Target, omega-amidase from Pleocyemata: MASKLRLALIQMSVGDNKAKNIARAVQLIREAAGGGAQLVALPECFNSPYGTNYFHQYAETIPGESTEALSTVAKKFGLYIVGGSIPERDEDKVYNTCTVWGPQGDMIAKYRKYSLHRATIPNSSHTTLTEYLHSSIYVAVVRS

Starting binder, a nanobody numbered sequentially along its chain: EVQLVESGGGLVQAGGSLRLSCVASGISISGDYLAWYRQPPGNERDWVATILGTLTLYADSVKGRFTVSRDNAKNTLYLQMNSLEPEDTATYYCWDDDHNIWGQGTLVTVSS

Structure prediction before any mutation:
């Protein structure tokens, strides 16, 4: 008998105010949890406008404001969160970085994208999310 | 009757402090997504701060100067405003996202 997973895909408008974008994402994650979602996925660059001319302006370290908010709400609602991506600053370099959060607020995966057409989990990474995704999936869209 | 009532606004000199209160009646705000917004004269209402559980988020313009907090026993949301600047002049509104309700607002005027 296949396991079933309730998934919410967040669709949101992204403005030029990073903190406001984070607050909106938190609002939508809360709505998804109220609707029974167990796994929530955010879009790429959910905290900033998309484009190379914005990445340096909006970049933050990990941990940082965006990822601490994701950790907190994952724990508060007992959710898995695929954190879309954010511009990540590491010294003088900026990356387009995806994080994945477990229901205890722990970061269970992190990877830096090298191309918009490729998203991979490192060979030494945890397999927990992949095993969930081989189960039956029900999709809900939550929009702002 | 379900309502949110802001208080604590007034006239203050730049550099001063104010503490705003938002008292809820007819509903419990415990666990709710709560926020403060402000509307400067002649401008649109703009987000200031959010609290959800232990999570607090602030607009860049107020970080380090404003603190949002909640007292569940008093069913009250607070905004502590320090180092006030003339650009903080606005009507301040509280918002409960879970119940979809606004307060009526309290005016804050910061003079130079």
């Amino acid at each position: 008998m296949a396991s079933k997973l309730r998934l919410a895909l967040i669709q949101m408008s992204v403005g030029d105010n990073k903190a406001k974008n984070i607050a909106r994402a938190v609002q939508l994650i809360r709505e998804a949890a109220g609707g029974g979602a167990q796994l929530v996925a955010l879009p790429e660059c959910f905290n900033s406008p998309y484009g190379t001319n914005y990445f340096h302006q909006y970049a933050e370290t990990i941990p940082g404001e965006s990822t601490e908010a994701l950790s907190t709400v994952a724990k508060k609602f007992g959710l898995y969160i695929v954190g879309g991506s954010i511009p990540e600053r590491d010294e003088d370099k900026v990356y387009n970085t995806c994080t994945v959060w477990g229901p205890q607020g722990d970061m269970i995966a992190k990877y830096r994208k090298y191309s918009l057409h490729r998203a991979t989990i490192p060979n030494s990474s945890h397999t927990t999310l992949t095993e969930y995704l081989h189960s039956s999936i029900y999709v809900a869209v939550v929009r702002s | 009757e379900v309502q949110l009532v802001e208080s604590g606004g007034g006239l203050v000199q730049a550099g001063g402090s104010l503490r705003l209160s938002c008292v809820a009646s007819g509903i419990s705000i415990s666990g709710d997504y709560l926020a403060w917004y402000r509307q400067p004269p002649g401008n649109e209402r703009d987000w200031v701060a959010t609290i959800l559980g232990t999570l607090t988020l602030y607009a860049d313009s107020v970080k380090g100067r404003f603190t949002v907090s909640r007292d569940n026993a008093k069913n009250t949301l607070y905004l502590q405003m320090n180092s006030l600047e003339p650009e903080d002049t606005a009507t301040y509104y509280c918002w409960d996202d879970d119940h979809n309700i606004w307060g009526q607002g309290t005016l804050v005027t910061v003079s130079s």

The site is mostly helical. Its nonpolar residues include Ala19, Ile22, Ala23, Val26, Ala69, Val73 and Phe77, and its polar ones Gln27, Arg30, Glu68, Thr72 and Lys76. All structures and outcomes here come from computation, with no affinity measured. Mutations are always in the binder, and the residues they contact are the target's.

## Variant 1

In CDR2, Leu52 packs against Arg30, Lys76 and Phe77, while Gly53 grazes Lys76. Is L52F+G53E likely to strengthen binding?

Result: Yes, likely, and both mutations carry forward. Phe52 also reaches Val26 and Val73, while Glu53 meets Thr72 and forms a salt bridge with Lys76. Fuller hydrophobic packing, charge pairing or both may be responsible.

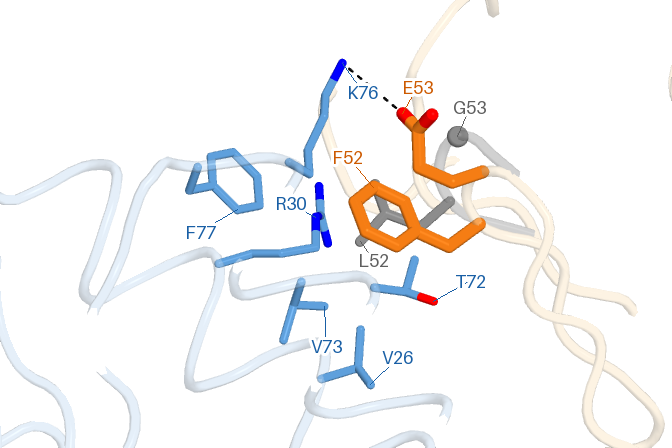
L52F+G53E near target Val26, Arg30, Val73 and Lys76, with old side chains gray, new ones orange and target residues blue. These views use one predicted model apiece and draw its polar contacts as dashes; the text counts only contacts that most of the models share.

## Variant 2

Tyr33 in CDR1 hydrogen-bonds to the Ala23 backbone and rests on Val26, Gln27 and Arg30. Tyr58 brushes Ala19. Asp97 in CDR3 hydrogen-bonds to Gln27 and pairs with Arg30. Would Y33T+Y58G+D97W help or hurt the interaction?

Result: Hurt, and badly, by prediction. No reliable binding geometry emerges. Losing a ring and a salt bridge may matter, but the blame cannot be divided.

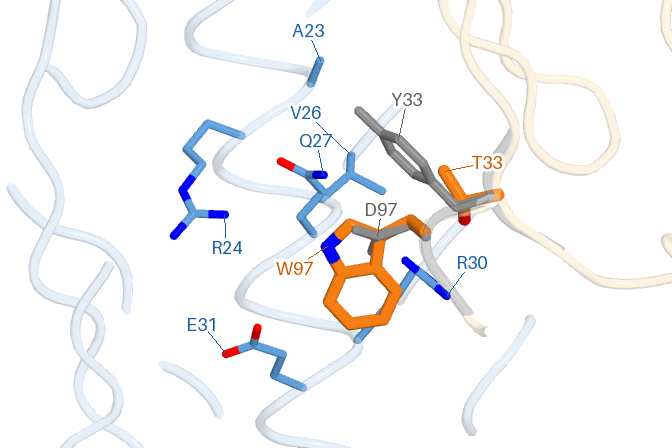
Y33T and D97W, overlaid on the earlier pose, near target Ala23, Gln27 and Arg30.

## Variant 3

Leu55 in CDR2 sits against Ala69. Does L55F bring stronger predicted binding than the best design so far?

Result: No, predicted binding weakens sharply. Phe55 touches Val26 and Thr72 as well as Ala69, so contacts alone don't explain the drop. Perhaps this spot suits leucine's shape.

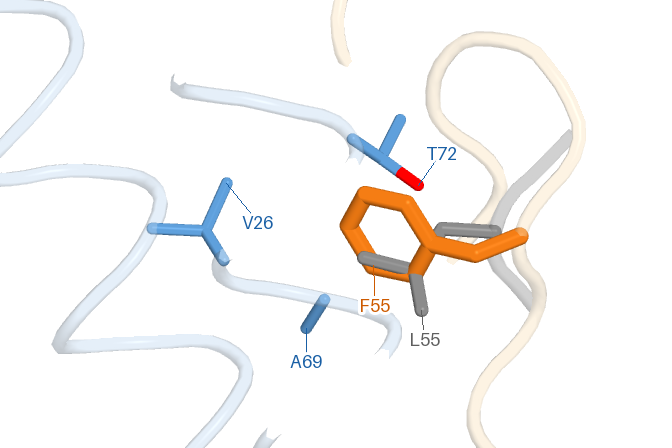
L55F beside target Val26, Ala69 and Thr72.

## Variant 4

Leu57 in CDR2 contacts Ile22, Ala23 and Glu65. Does L57F represent an improvement in modelled binding?

Result: Yes, an improvement, and it is kept. Phe57 leaves Glu65 and covers Ala19, Ile22, Ala23 and Val26. A broad nonpolar ring plausibly suits this hydrophobic helix face.

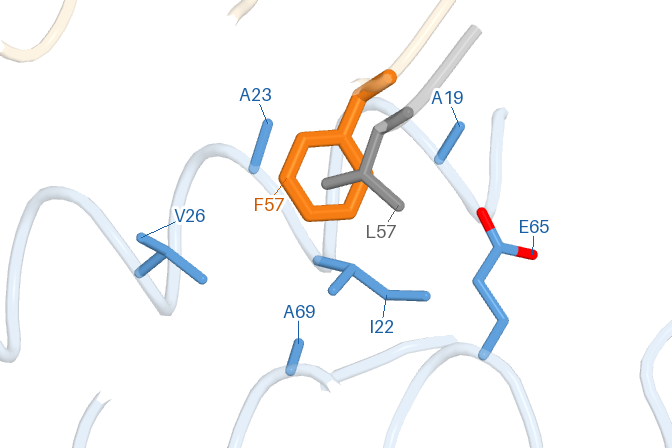
L57F beside target Ala19, Ile22, Ala23 and Val26.

## Variant 5

Tyr58 lightly touches Asn17 and Ala19. Asp97 engages Gln27 and Arg30, though it lies near the like-charged Glu31. Is Y58F+D97V likely to strengthen binding?

Result: No, it probably weakens it greatly. The model cannot place the binder with confidence. Valine offers neither of aspartate's polar bonds, a plausible cause, although Tyr58 changes too.

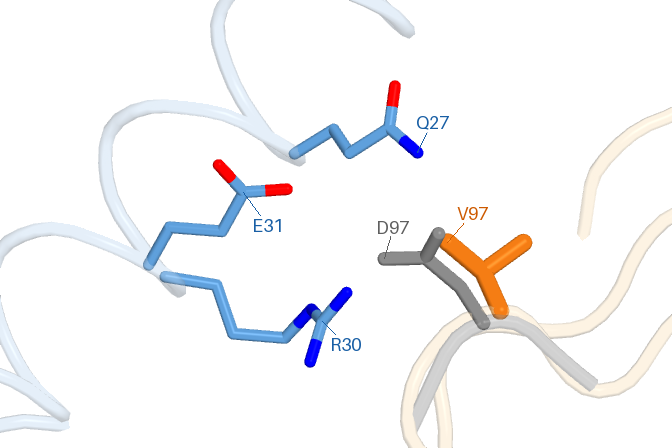
D97V, overlaid on the earlier pose, near target Gln27, Arg30 and Glu31.

## Variant 6

Tyr33 still bonds to the Ala23 backbone and lies across Val26, Gln27 and Arg30. Would Y33H help or hurt?

Result: It is predicted to hurt severely, leaving no trustworthy pose. Histidine is aromatic but shorter, and probably cannot reproduce both tyrosine's packing and its hydrogen bond.

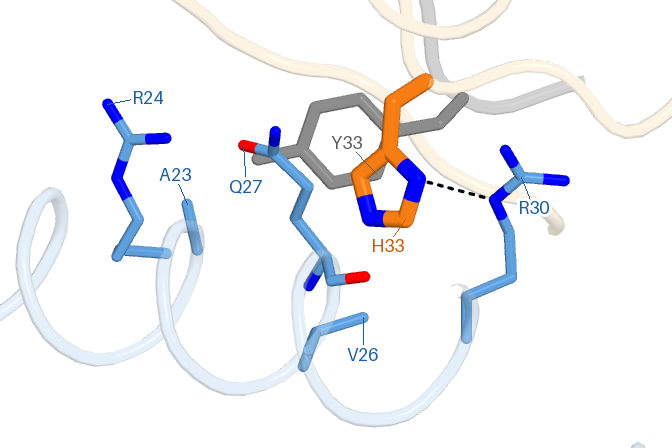
Y33H near target Ala23, Val26, Gln27 and Arg30.

## Variant 7

Phe52 nestles among Val26, Arg30, Val73 and Phe77. Does F52K bring stronger predicted binding than the best design so far?

Result: No, predicted binding falls steeply, and the placement becomes uncertain. Lysine would put a positive charge among hydrophobic residues and beside Arg30, likely a poor match on both counts.

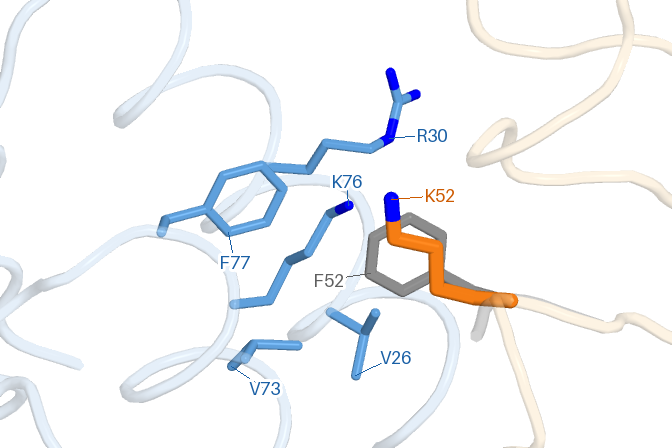
F52K, overlaid on the earlier pose, among target Val26, Arg30, Val73 and Phe77.

## Variant 8

Glu53 pairs with Lys76, and Phe57 covers Ala19, Ile22, Ala23 and Val26. Does E53M+F57N improve modelled binding?

Result: No, a large regression, with no convincing complex. Methionine cannot form the salt bridge, and asparagine is small and polar for a greasy patch. Either could be the cause.

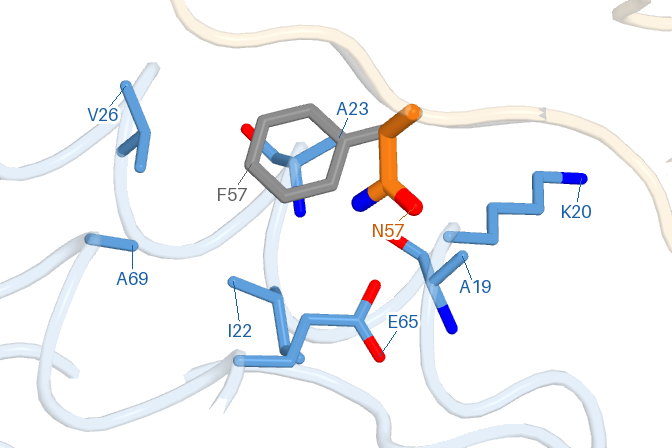
F57N, overlaid on the earlier pose, near target Ala19, Ile22, Ala23 and Val26.

## Variant 9

Glu53 forms a salt bridge with Lys76, as Asp98 in CDR3 does with Arg30. Thr54 skims Thr72. Is E53D+T54R+D98V likely to strengthen binding?

Result: No, it probably weakens it substantially. Asp53 keeps its bridge and Arg54 hydrogen-bonds to Thr72, but Val98 hardly reaches Arg30, and the binder's Tyr33 slips off that arginine. These losses may outweigh the new bond.

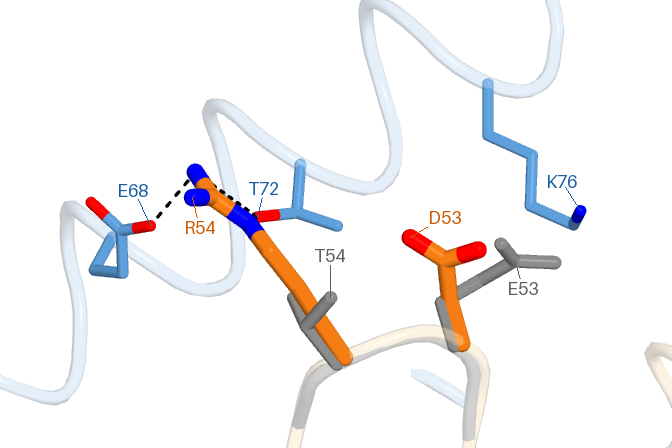
E53D and T54R near target Glu68, Thr72 and Lys76.

## Variant 10

Ala59 in CDR2 has only a glancing contact with Asn17, in a loop. Would A59N help or hurt?

Result: Neither, really, in the prediction, so Ala59 stays. Asn59 hydrogen-bonds to Asn17, but such a bond may merely replace one with water.

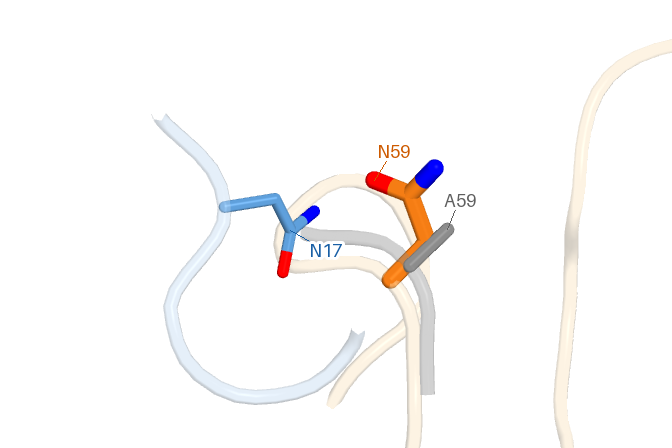
A59N beside target Asn17.

## Variant 11

Tyr33 spans Ala23, Val26, Gln27 and Arg30, while Leu55 rests on Ala69 and Thr72. Does Y33D+L55M bring stronger predicted binding than the best design so far?

Result: No, predicted binding is much weaker, without a dependable pose. Losing the tyrosine could suffice, judging by Y33H, so methionine's effect is unknown.

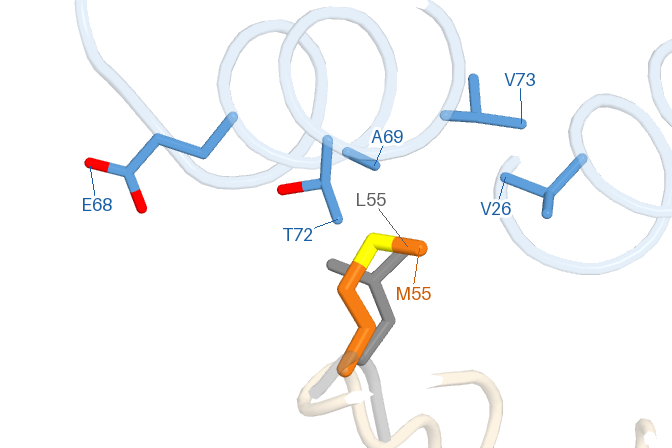
L55M near target Val26, Ala69 and Thr72.

## Variant 12

Phe57 lies on Ala19, Ile22, Ala23 and Val26, and Asp98 pairs with Arg30. Does F57Y+D98A represent an improvement in modelled binding?

Result: No, a major regression. Tyr57 keeps all but Val26. Ala98 forfeits the salt bridge, and the binder's Tyr33 and Phe52 both lose Arg30. The echo of the D98V variant points toward Asp98, though neither isolates it.

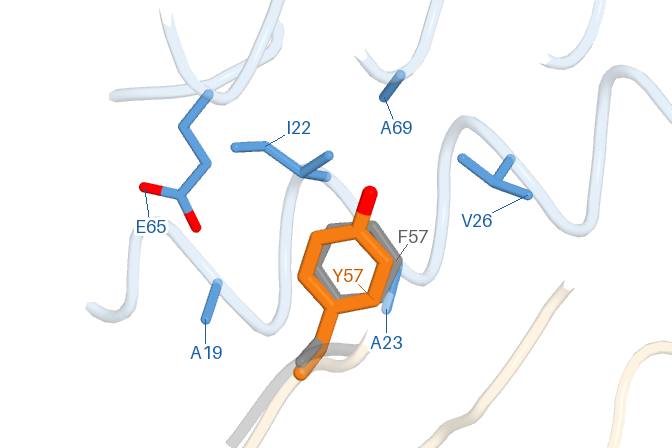
F57Y beside target Ala19, Ile22, Ala23 and Val26.

## Variant 13

Phe52 contacts Val26, Arg30, Val73 and Phe77, and Leu55 contacts Ala69 and Thr72. Is F52Y+L55W likely to strengthen binding?

Result: No, it probably weakens it drastically, and no credible arrangement is found. Tryptophan may fit poorly, as phenylalanine apparently does at 55, or tyrosine's hydroxyl may be unwelcome among nonpolar neighbors.

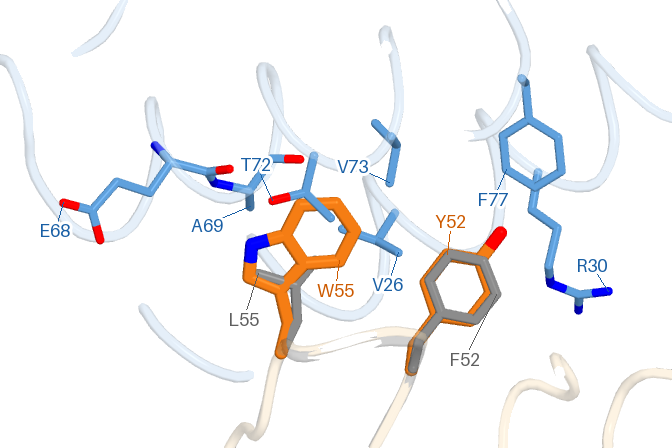
F52Y+L55W, overlaid on the earlier pose, near target Val26, Ala69, Val73 and Phe77.

## Variant 14

Ser30 in CDR1 and Asn100 in CDR3 make no lasting target contact, and Thr54 just reaches Thr72. Would S30A+T54H+N100K help or hurt?

Result: Help, by prediction, and all three are kept. His54 hydrogen-bonds to Glu68 and packs against Thr72. Ala30 stays clear of the target, and Lys100 brushes the oppositely charged Glu31. Histidine is the most visible candidate, but it is not tested alone.

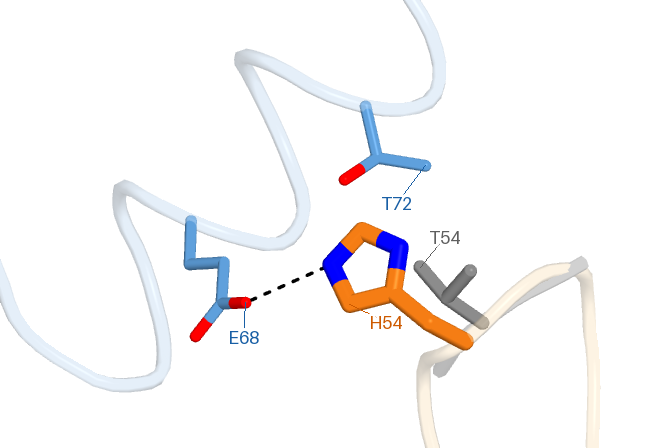
T54H beside target Glu68 and Thr72.

## Variant 15

Thr50 in CDR2 makes faint contact with Ala23. Does T50E bring stronger predicted binding than the best design so far?

Result: No, predicted binding weakens greatly. Glu50 only grazes Ala23 and Gln27, while the binder's Asp97 loses Gln27 and its Phe52 loses Val26. The longer, charged side chain seems to disturb established contacts.

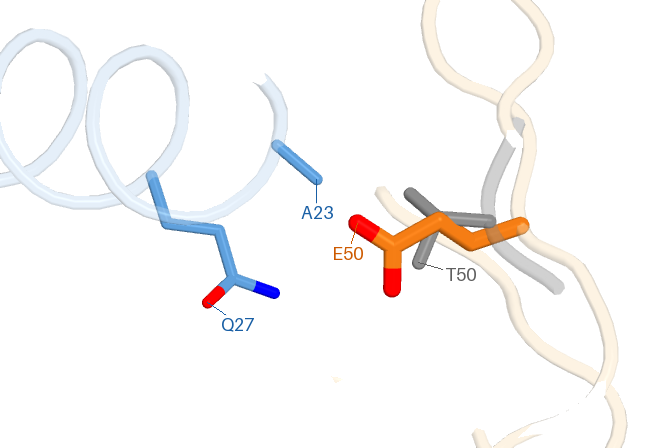
T50E near target Ala23 and Gln27.

## The overall best

Variant 14 is the best design, combining S30A+L52F+G53E+T54H+L57F+N100K. Its interface is confidently modelled, and its predicted binding far exceeds the starting design's.

Final sequence: EVQLVESGGGLVQAGGSLRLSCVASGISIAGDYLAWYRQPPGNERDWVATIFEHLTFYADSVKGRFTVSRDNAKNTLYLQMNSLEPEDTATYYCWDDDHKIWGQGTLVTVSS

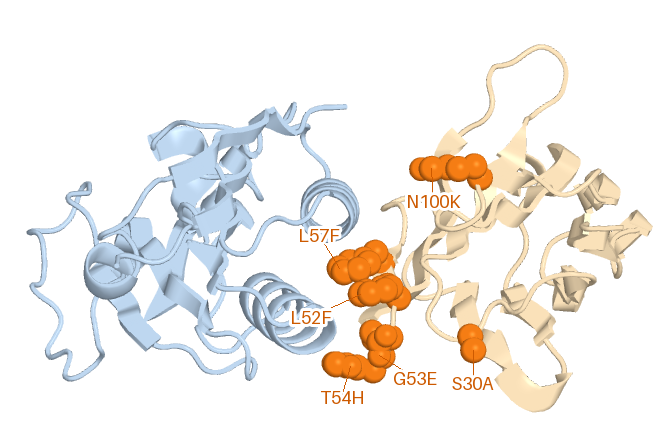
The final complex, target pale blue and binder pale orange, with side chains that differ from the start as orange spheres.

## What this target wants

The predictions favor three aromatic binder residues: Tyr33 bonding to the target's Ala23 backbone, Phe52 against Val26, Val73 and Phe77, and Phe57 over Ala19, Ile22 and Ala23. Leucine is preferred at 55, facing Ala69.

Around this core they favor acids opposite the target's positive charges, with Asp97 and Asp98 at Arg30 and Glu53 at Lys76, plus His54 reaching Glu68. The evidence for these comes from combined mutations and is less direct.

They disfavor replacing Tyr33, putting lysine at 52 or glutamate at 50, enlarging 55 to a ring, and probably removing either CDR3 aspartate. An extra contact or hydrogen bond does not by itself improve predicted binding.